# An antibody Fv against DNA-directed RNA polymerase subunit omega

The target was DNA-directed RNA polymerase subunit omega from an Actinomycetota bacterium.

Target sequence: MSEKLEGIVSPSIDNLLNVVPSKYELVMVASKRARQINEYYSSLQDGSLFNNVGPLVDAYPEEKPLTIALKEIDQSKLQVTPAE

Starting Fv, numbered sequentially along each chain: VH: EVQLQQSGPELVKPGASVKISCKASGYNFAYYPTHWVKQSHGKSLEWVGYTVLLADDTGYNQKFKSKATLTLDNSSRTAYMELRSLTSEDSAVYYCVRLELDDDGYYFDYWGQGTTLTVSS VL: DIKMTQSPSSMYASLGERVTITCKASQGIKNSLSWFQQKPGKSPKTLIYRANNLEDGVPSRFSGSGSGQDYSLTISSLEYEDMGIYYCLQNVDEYATFGAGTKLELK

The two are predicted to dock like this:
């Protein structure tokens, strides 16, 4: 993953695990959201209708969808639901 | 079309090791966990574990933790299961399976065709 | 571990008959239950996910119901191609557990 100028910070999964209840659910939610972001960018490239909401946080042009998803979780734009 | 293609059948001797592969196509391999399931005697099914590229996350059924090693290679879109110190009790059909998450929960949506492992003296 | 108790272990049924197979979990599983079919020498095929959702390409004669700990698979009108072994499984979290299976045979 490319680093951006000016010290871009990506939340680590290890740090997020300190505040979320389940590693498995964090991984699943982040992976699903990364797929949605990737599909959103692909729809922009193709000129297709948008089926997915784009980034819910400020994102740089080269940021990987997984990094964006983790930022969304870190900024409480997504909820990680614990297994019950 | 989503496909999981497993390596072919294996006939091995006790004490050996084997590495079973599961090649994915038709989807973004990096974003879906791959789970492994053992089917003994054609009926008894047991969950072995999973791998996913995200955070290089791997989980095991404790029963299989000393028997199996699960890895993946995103460049070849392939998941691997290595089984070691084989005994006749390891003879089974092994499946890889993709996990999907929708809004309401997890489920296995696509299964590999299975790899038959026969351990005989 | 969440134990899945499936019944019956085998059954005979006639073409056109309504068939019901049940699955009981040892604790609540939040409808995270799937049914799959396996024919001899073939890989599993998912029929129902999340208790009552029909997988694409599965005939509408299949349906699922239940909640909490008690779940059922129903075939409204048995066809010859429906013979095989049916399994339930739970996916509440990463640890999947399976029923022992129900062998469905034509009689």
């Amino acid at each position: 993953m490319s680093e951006k100028l000016e010290g871009i910070v990506s939340p680590s999964i290890d740090n997020l695990l300190n505040v979320v209840p389940s590693k498995y659910e964090l991984v699943m939610v982040a992976s699903k959201r990364a797929r949605q972001i990737n599909e959103y960018y692909s729809s922009l490239q193709d000129g297709s209708l948008f089926n997915n909401v784009g980034p819910l946080v400020d994102a740089y042009p080269e940021e990987k969808p997984l990094t964006i998803a983790l930022k969304e979780i870190d900024q409480s734009k997504l909820q990680v639901t614990p297994a019950e | 079309e989503v496909q999981l293609q497993q390596s072919g059948p294996e006939l091995v001797k006790p004490g050996a090791s084997v590495k079973i592969s599961c090649k994915a196509s038709g989807y973004n391999f990096a974003y879906y966990p791959t789970h492994w399931v053992k089917q003994s005697h054609g009926k008894s099914l047991e969950w072995v574990g999973y791998t996913v590229l995200l955070a290089d996350d791997t989980g095991y059924n404790q029963k299989f933790k000393s028997k199996a090693t699960l890895t993946l290679d995103n460049s070849s879109r392939t998941a691997y299961m290595e089984l070691r110190s084989l005994t006749s009790e390891d003879s089974a059909v092994y499946y890889c399976v993709r996990l999907e998450l929708d809004d309401d929960g997890y489920y296995f949506d696509y299964w590999g065709q299975g790899t038959t492992l026969t351990v005989s003296s | 571990d969440i134990k899945m108790t499936q019944s019956p272990s085998s059954m005979y049924a006639s073409l056109g008959e309504r068939v019901t197979i049940t699955c009981k979990a040892s604790q609540g599983i939040k409808n995270s239950l799937s049914w799959f079919q396996q024919k001899p020498g073939k890989s599993p095929k998912t029929l129902i996910y999340r208790a009552n959702n029909l997988e694409d390409g599965v005939p509408s004669r299949f349906s699922g119901s239940g909640s909490g700990q008690d779940y059922s698979l129903t075939i409204s009108s048995l066809e010859y191609e429906d013979m095989g072994i049916y399994y339930c499984l739970q996916n509440v979290d990463e640890y999947a557990t399976f029923g022992a299976g129900t062998k469905l045979e034509l009689k």

All structures and binding outcomes described here were computed rather than measured.

## The heavy-chain loops and the helical face

Trial 1 introduced heavy Y50F at a tyrosine that packed against target Y24. The mutation weakened predicted binding, and the starting design remained the baseline. The variant could not be placed reliably on the target. Phenylalanine keeps the ring, so the hydroxyl presumably mattered, although it had made no evident hydrogen bond to the target.

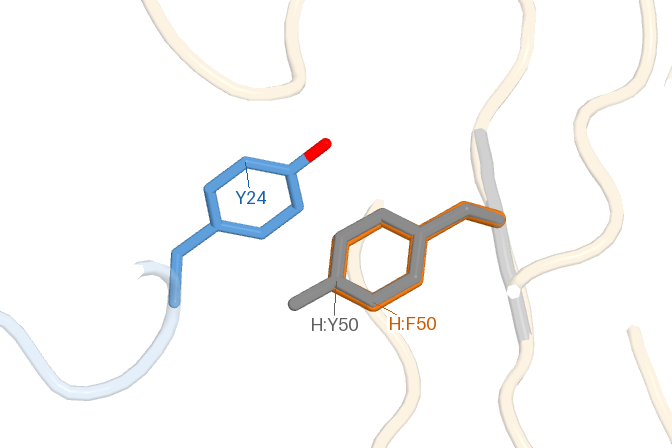
Heavy Y50F overlaid on the baseline pose near target Y24, with the old side chain gray, the new one orange and target residues blue. Only one of the repeated predictions is pictured each time, with dashes for its possible hydrogen bonds; the text counts only contacts that most of the models share.

Trial 2 combined heavy Y31H, Y32N, D57Y and D102K. Heavy Y31 had packed against target A34 and R35, heavy Y32 had packed against and hydrogen-bonded to target R35, heavy D57 had met target V27 and formed a salt bridge with target K23, and heavy D102 had grazed target K32. Predicted binding was reduced, and the set was dropped. No dependable pose emerged. Removing two acids and adding a lysine plausibly suited this basic surface poorly, but the smaller replacements for the tyrosines could also have contributed.

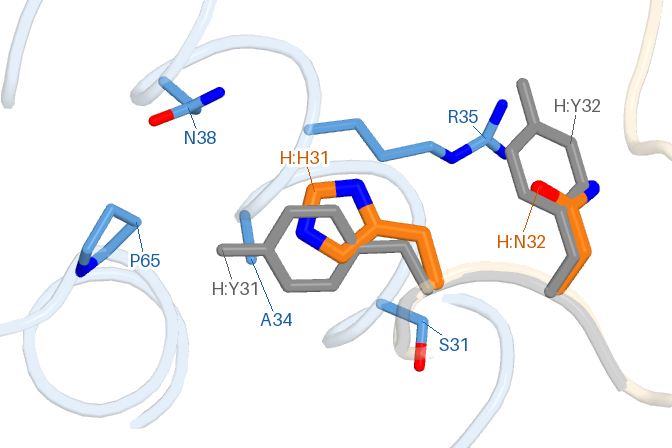
Heavy Y31H and Y32N overlaid on the baseline pose near target A34, R35 and N38.

Trial 3 made heavy V52I and Y106R with light K30Y and D93E. Heavy V52 had rested on target V27, heavy Y106 on target Y24 and M28, and light K30 on target E84, while light D93 had brushed target Y24. Grafting these onto the baseline greatly tightened its modelled grip, and all four were carried forward.

Heavy R106 kept the target M28 contact and added a salt bridge to target E25. Light Y30 still packed against target E84, and heavy I52 and light E93 made only glancing contacts. Heavy L101 gained packing with target S31 and a backbone hydrogen bond to target R35, while heavy L54 lost target V27 and heavy A55 lost target I13. Arginine, with an aliphatic stem and a charged tip, suits a methionine beside a glutamate, but no mutation could be credited individually.

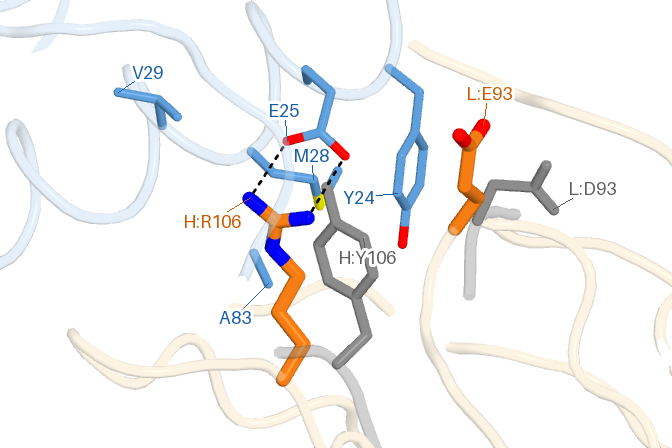
Heavy Y106R and light D93E near target Y24, E25 and M28.

Trial 4 combined heavy L54F, L99G, L101F and R106F. Heavy L54 had contacted target S31 and L66, and heavy L99 had skimmed target Y24 and M28. Heavy L101 had lain against target M28, S31 and K32, with its backbone bonded to target R35, and heavy R106 had engaged target E25 and M28. Predicted affinity fell sharply, and the baseline stood. The binding mode became uncertain. Phenylalanine cannot form the salt bridge, while added bulk or a more flexible glycine-containing loop may have disturbed the fit.

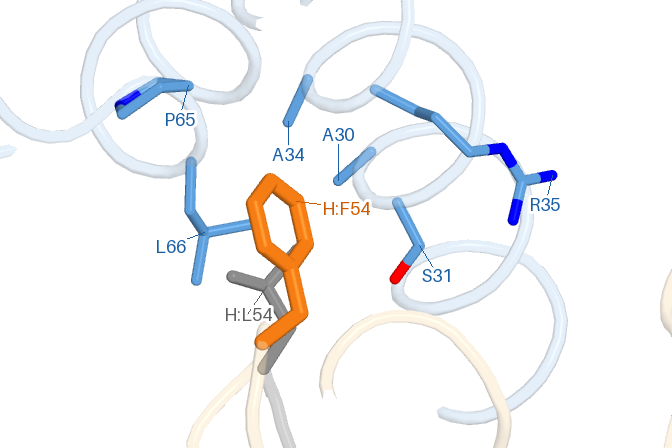
Heavy L54F near target S31, A34 and L66.

## Around target Y24 and M28

Trial 5 introduced heavy P33L, replacing a proline that packed against target M28. Modelled binding moved upward, and the variant became the baseline. Heavy L33 reached target Y24, as did heavy H35, while heavy L99 settled against target M28. Heavy L101 exchanged target S31 for V29 and lost its bond to target R35, and heavy D103 lost its salt bridge to target K32. Broader nonpolar packing apparently outweighed these polar losses.

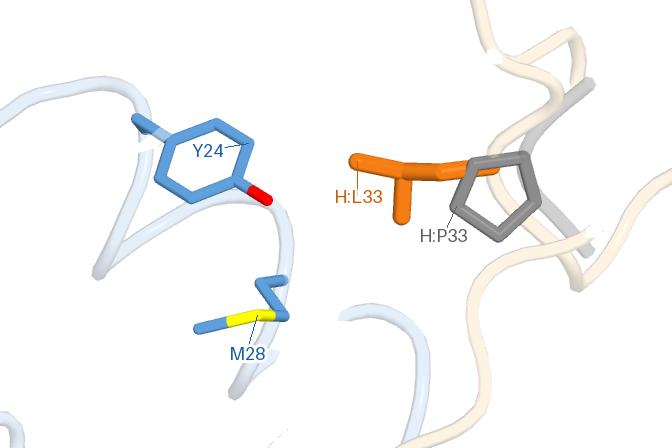
Heavy P33L near target Y24 and M28.

Trial 6 made light N91D at a position with no persistent target contact. The predicted effect was poorer engagement than the baseline, so asparagine stayed. The aspartate also lacked steady contact, although heavy L33 gained target M28 and heavy L101 lost target V29. These shifts did not clearly explain the result, and the added charge may have acted indirectly on neighboring loops.

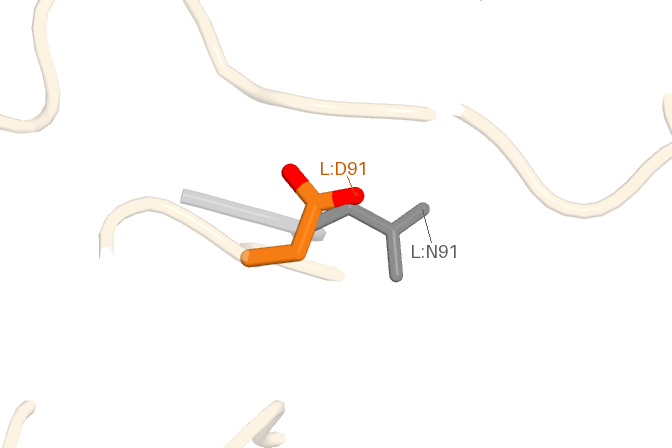
Light N91D, with no target residue close enough to be drawn.

## Target R35 and the flanking contacts

Trial 7 combined heavy Y32T, L33V, I52P and L101F. Heavy Y32 had held target R35, heavy L33 had packed against target Y24, and heavy I52 had grazed target V27 and S31. Heavy L101 had covered target M28, V29 and K32, with a backbone hydrogen bond to the lysine. The mutations greatly weakened predicted binding and were discarded. No trustworthy complex was obtained. Shorter side chains, a backbone-restricting proline and a bulkier ring were all possible causes.

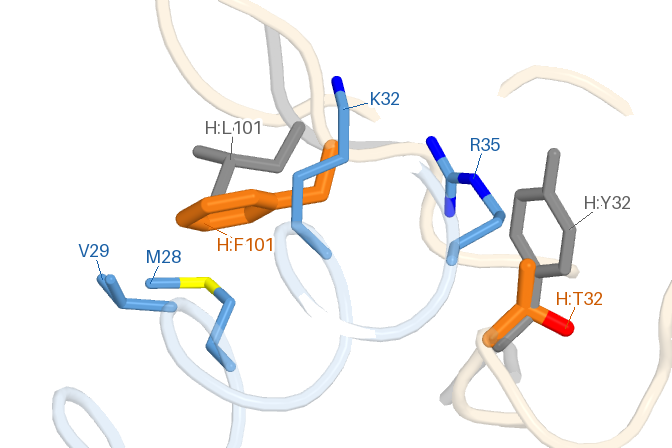
Heavy L101F and Y32T overlaid on the baseline pose near target M28, V29, K32 and R35.

Trial 8 introduced heavy Y31S, replacing a ring that lay across target A34, R35 and N38. Computed binding was much reduced, and tyrosine was retained. The variant lacked a well-defined pose. Serine keeps a hydroxyl but cannot span neighboring turns of a helix, suggesting that the broad side chain was needed.

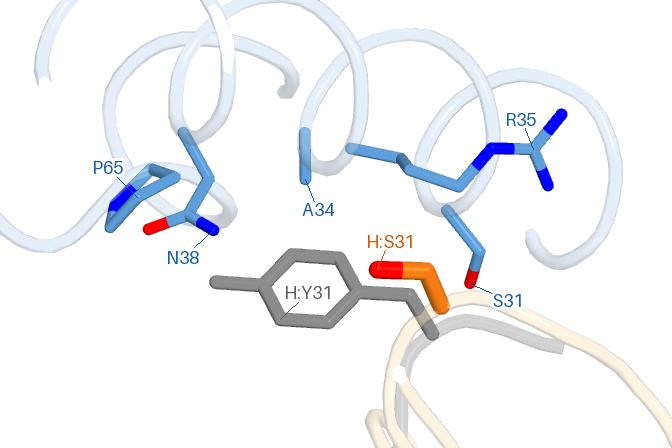
Heavy Y31S overlaid on the baseline pose near target A34, R35 and N38.

Trial 9 paired heavy A55L with light N31K. The alanine had packed against target V27, whereas the asparagine had no lasting target contact. Adding the pair greatly loosened the modelled grip, and neither was kept. The complex could not be modelled with confidence. Crowding by leucine and the extra positive charge were both plausible causes, which this trial could not separate.

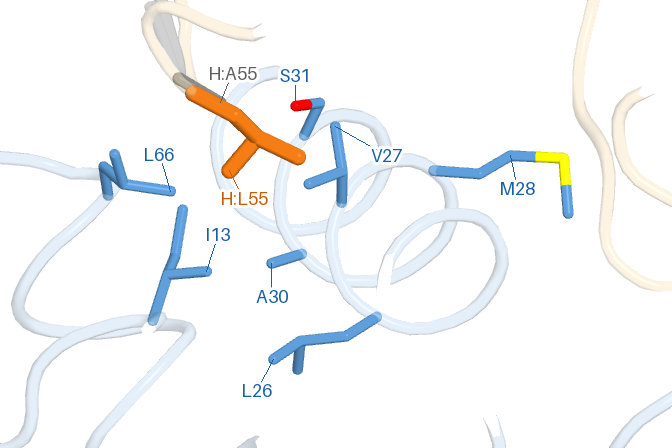
Heavy A55L overlaid on the baseline pose near target I13, V27 and L66.

Trial 10 made heavy Y31F, L33F and L101T with light Y30F. Heavy Y31 had contacted target A34, R35 and N38, heavy L33 target Y24, heavy L101 target M28, V29 and K32, and light Y30 target E84. Predicted affinity dropped steeply, leaving the baseline unchanged. No reliable pose remained. The set removed two hydroxyls, enlarged one leucine and made another smaller and polar, any of which might have spoiled the fit.

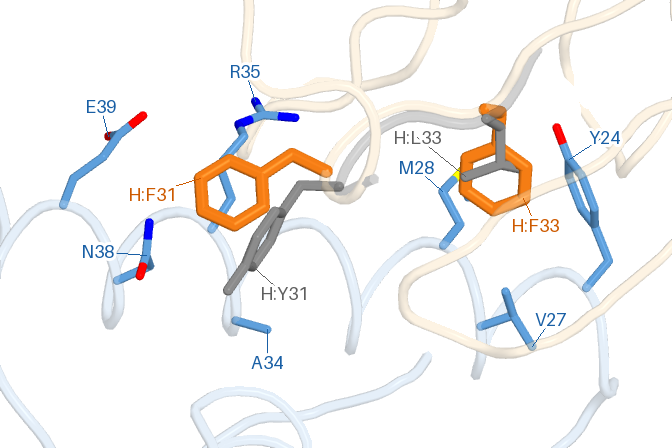
Heavy Y31F and L33F overlaid on the baseline pose near target Y24, M28, A34 and R35.

Trial 11 combined heavy Y32H, I52P, D57E and L101P. Heavy Y32 had bonded to target R35, heavy I52 had skimmed target V27 and S31, heavy D57 had engaged target K23 and V27, and heavy L101 had covered target M28, V29 and K32. Modelled binding moved far downward, and the set was rejected. Its placement on the target was uncertain. Proline restricts the backbone and lacks an amide hydrogen, so it may have disrupted the bond between heavy L101 and target K32, although the other mutations were not excluded.

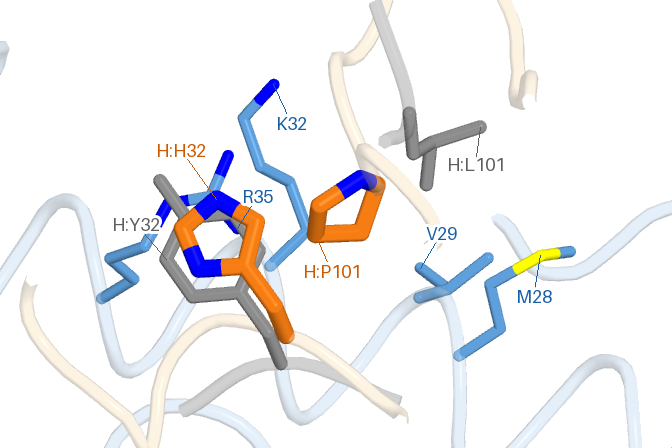
Heavy L101P and Y32H overlaid on the baseline pose near target M28, K32 and R35.

Trial 12 paired heavy L101I with D104S. The leucine had packed against target M28, V29 and K32, while the aspartate had no steady target contact. Predicted engagement was far below the baseline, which was retained. The variant gave no convincing pose. Isoleucine branches closer to the backbone and may have fitted this spot poorly, but the aspartate could equally have supported the loop or the overall charge balance.

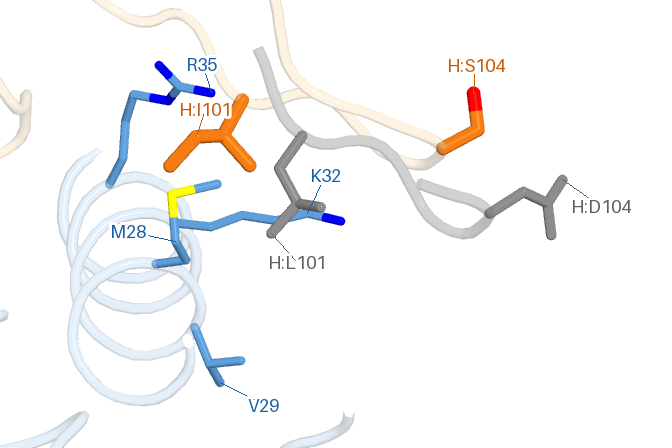
Heavy L101I and D104S near target M28, V29, K32 and R35.

Trial 13 introduced heavy A55L alone, at the alanine beside target V27. It greatly weakened predicted binding and was not adopted. Again the pose was unresolved. This mutation was therefore sufficient to account for trial 9, probably because the site had little room for a larger side chain.

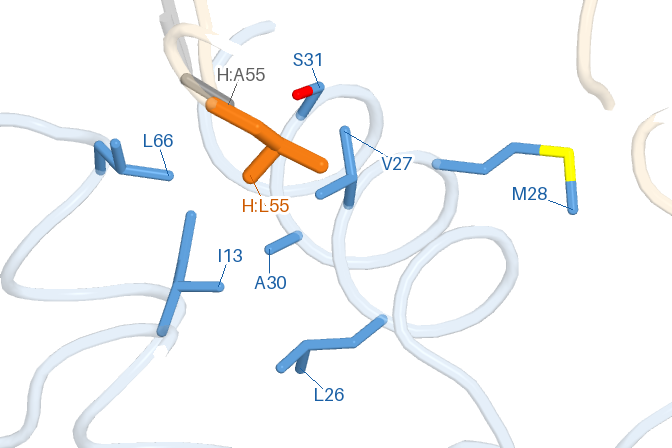
Heavy A55L overlaid on the baseline pose near target I13, V27 and L66.

## The target C-terminus and the helical face

Trial 14 made light Y30F alone, where tyrosine packed against target E84. Computed binding was strongly reduced, and tyrosine stayed. Phenylalanine preserved that contact, while heavy L33 gained target M28, heavy D57 lost target V27 and heavy L101 lost target V29. The hydroxyl may suit the charged end of the target, but the contacts did not explain so large an effect.

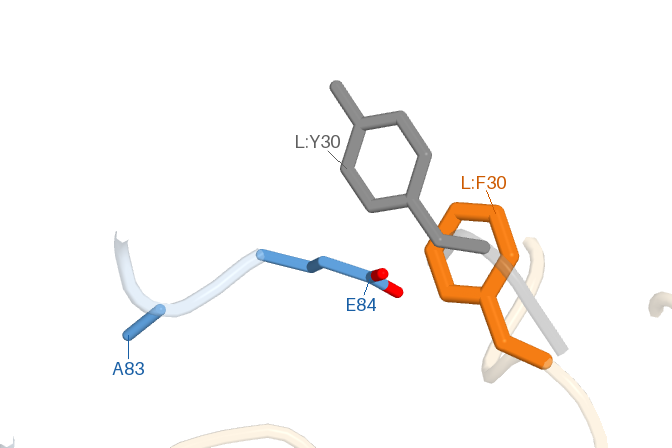
Light Y30F near target A83 and E84.

Trial 15 paired heavy L54V with light S32Y. The leucine had touched target S31 and L66, and the serine had made no stable target contact. The pair tightened the modelled grip and entered the baseline. Light Y32 reached target A83, and heavy V54 kept only target S31. Heavy L33 gained target M28 and heavy I52 packed against target S31, while heavy A55 lost target V27. The new ring may have extended the interface, and the shorter valine may have let its loop reseat, but their contributions were not separated.

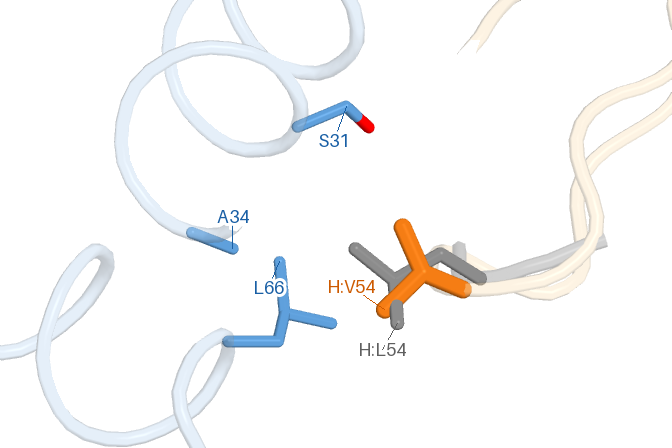
Heavy L54V near target S31, A34 and L66.

Trial 16 combined heavy Y50V, V54L and E100I with light Y32H. Heavy Y50 had packed against target Y24, heavy V54 against target S31 and light Y32 against target A83, while heavy E100 had formed a salt bridge with target R35. Predicted affinity fell greatly, and none was carried forward. No secure pose was found. Because leucine had been tolerated at heavy position 54, the lost charge pair and altered tyrosines were the likelier causes.

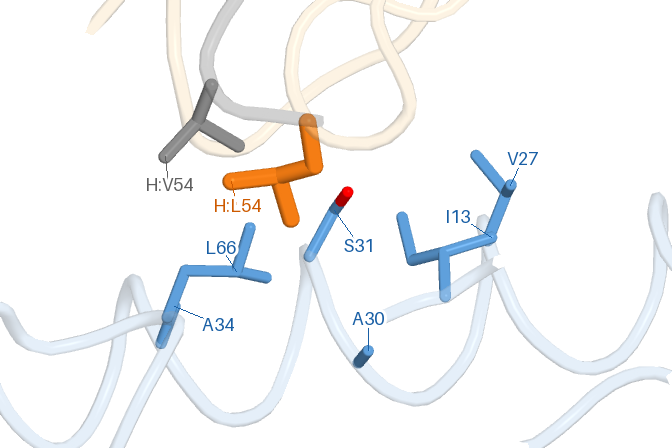
Heavy V54L overlaid on the baseline pose near target V27, S31 and L66.

Trial 17 made heavy L33R and Y50M with light Y32I and V92I. Heavy L33 had contacted target Y24 and M28, heavy Y50 target Y24, and light Y32 target A83, while light V92 had grazed target E25 and A83. Modelled binding moved sharply downward, and the baseline held. The variant could not be positioned dependably. Placing a charge in the nonpolar patch was one possible cause, and removing two aromatic rings was another.

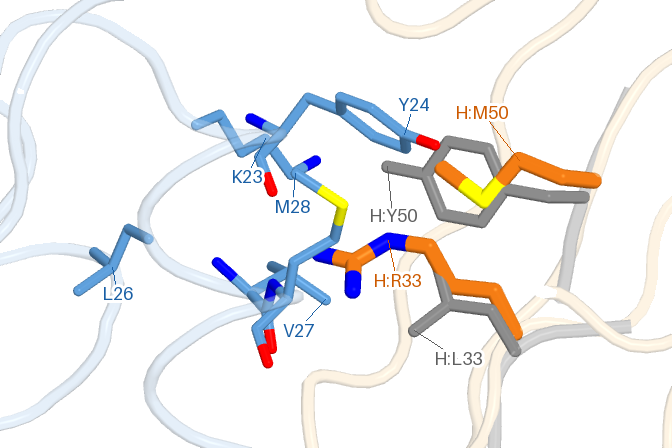
Heavy L33R and Y50M overlaid on the baseline pose near target K23, Y24 and M28.

Trial 18 introduced heavy Y32H alone, at the tyrosine that packed against and hydrogen-bonded to target R35. Predicted engagement was far poorer, and tyrosine was kept. Histidine nevertheless preserved both interactions. Heavy A55 also regained target V27, and target K32 gained a backbone hydrogen bond with heavy D102 and a salt bridge with heavy D103. The contacts did not explain the loss, although tyrosine's larger, electron-rich ring may be a better partner for arginine.

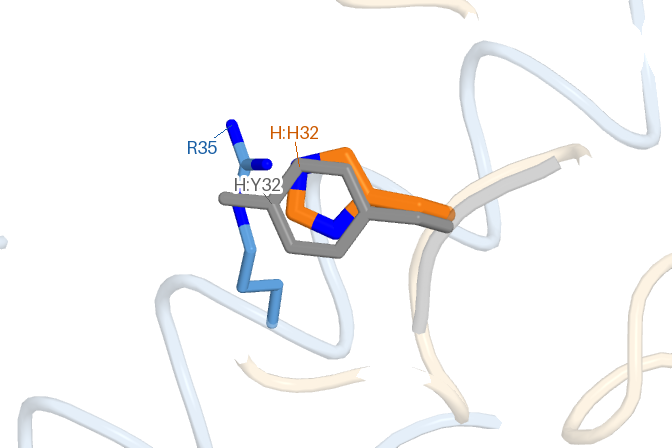
Heavy Y32H beside target R35.

## The complete interface

The best design came from trial 15 and carried heavy P33L, V52I, L54V and Y106R with light K30Y, S32Y and D93E. It had a confidently modelled interface and was predicted to bind far better than the starting Fv.

Final sequence: VH: EVQLQQSGPELVKPGASVKISCKASGYNFAYYLTHWVKQSHGKSLEWVGYTILVADDTGYNQKFKSKATLTLDNSSRTAYMELRSLTSEDSAVYYCVRLELDDDGRYFDYWGQGTTLTVSS VL: DIKMTQSPSSMYASLGERVTITCKASQGIYNYLSWFQQKPGKSPKTLIYRANNLEDGVPSRFSGSGSGQDYSLTISSLEYEDMGIYYCLQNVEEYATFGAGTKLELK

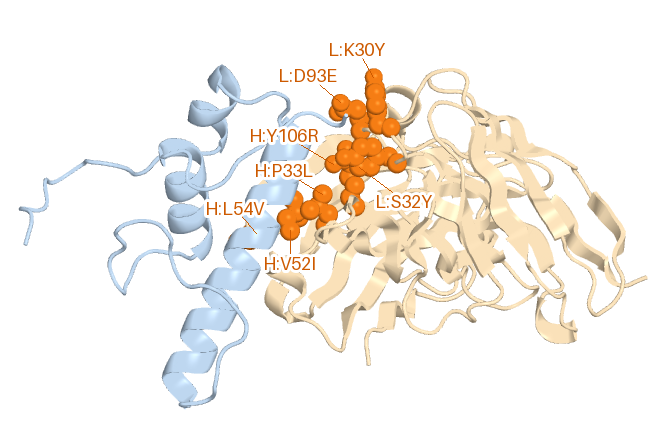
The final complex, with the target pale blue, the binder pale orange and side chains that differ from the start shown as orange spheres.

The predictions favored a nonpolar and aromatic center on target Y24, M28 and V29, supplied by heavy L33, H35, Y50, L99 and L101 and edged by light E94. Heavy H35 also hydrogen-bonded to target Y24. Complementary charges surrounded this center, with heavy D57 facing target K23, heavy E100 facing target R35 and heavy R106 facing target E25. Aliphatic heavy I52 and V54 rested on target S31. Support for several of these positions came only from contacts or combined mutations.

Single mutations supported leucine over proline at heavy position 33 and tyrosines at heavy positions 31 and 32, around target R35. They also supported tyrosine at heavy position 50 and at light position 30, which covered the target C-terminus together with light Y32. The predictions disfavored shrinking these four tested tyrosines or removing their hydroxyls, enlarging heavy A55 to leucine, and placing aspartate at light position 91. Every variant that replaced heavy L101 also fared much worse, though always alongside other mutations. Preserved or added contacts alone did not ensure better predicted binding.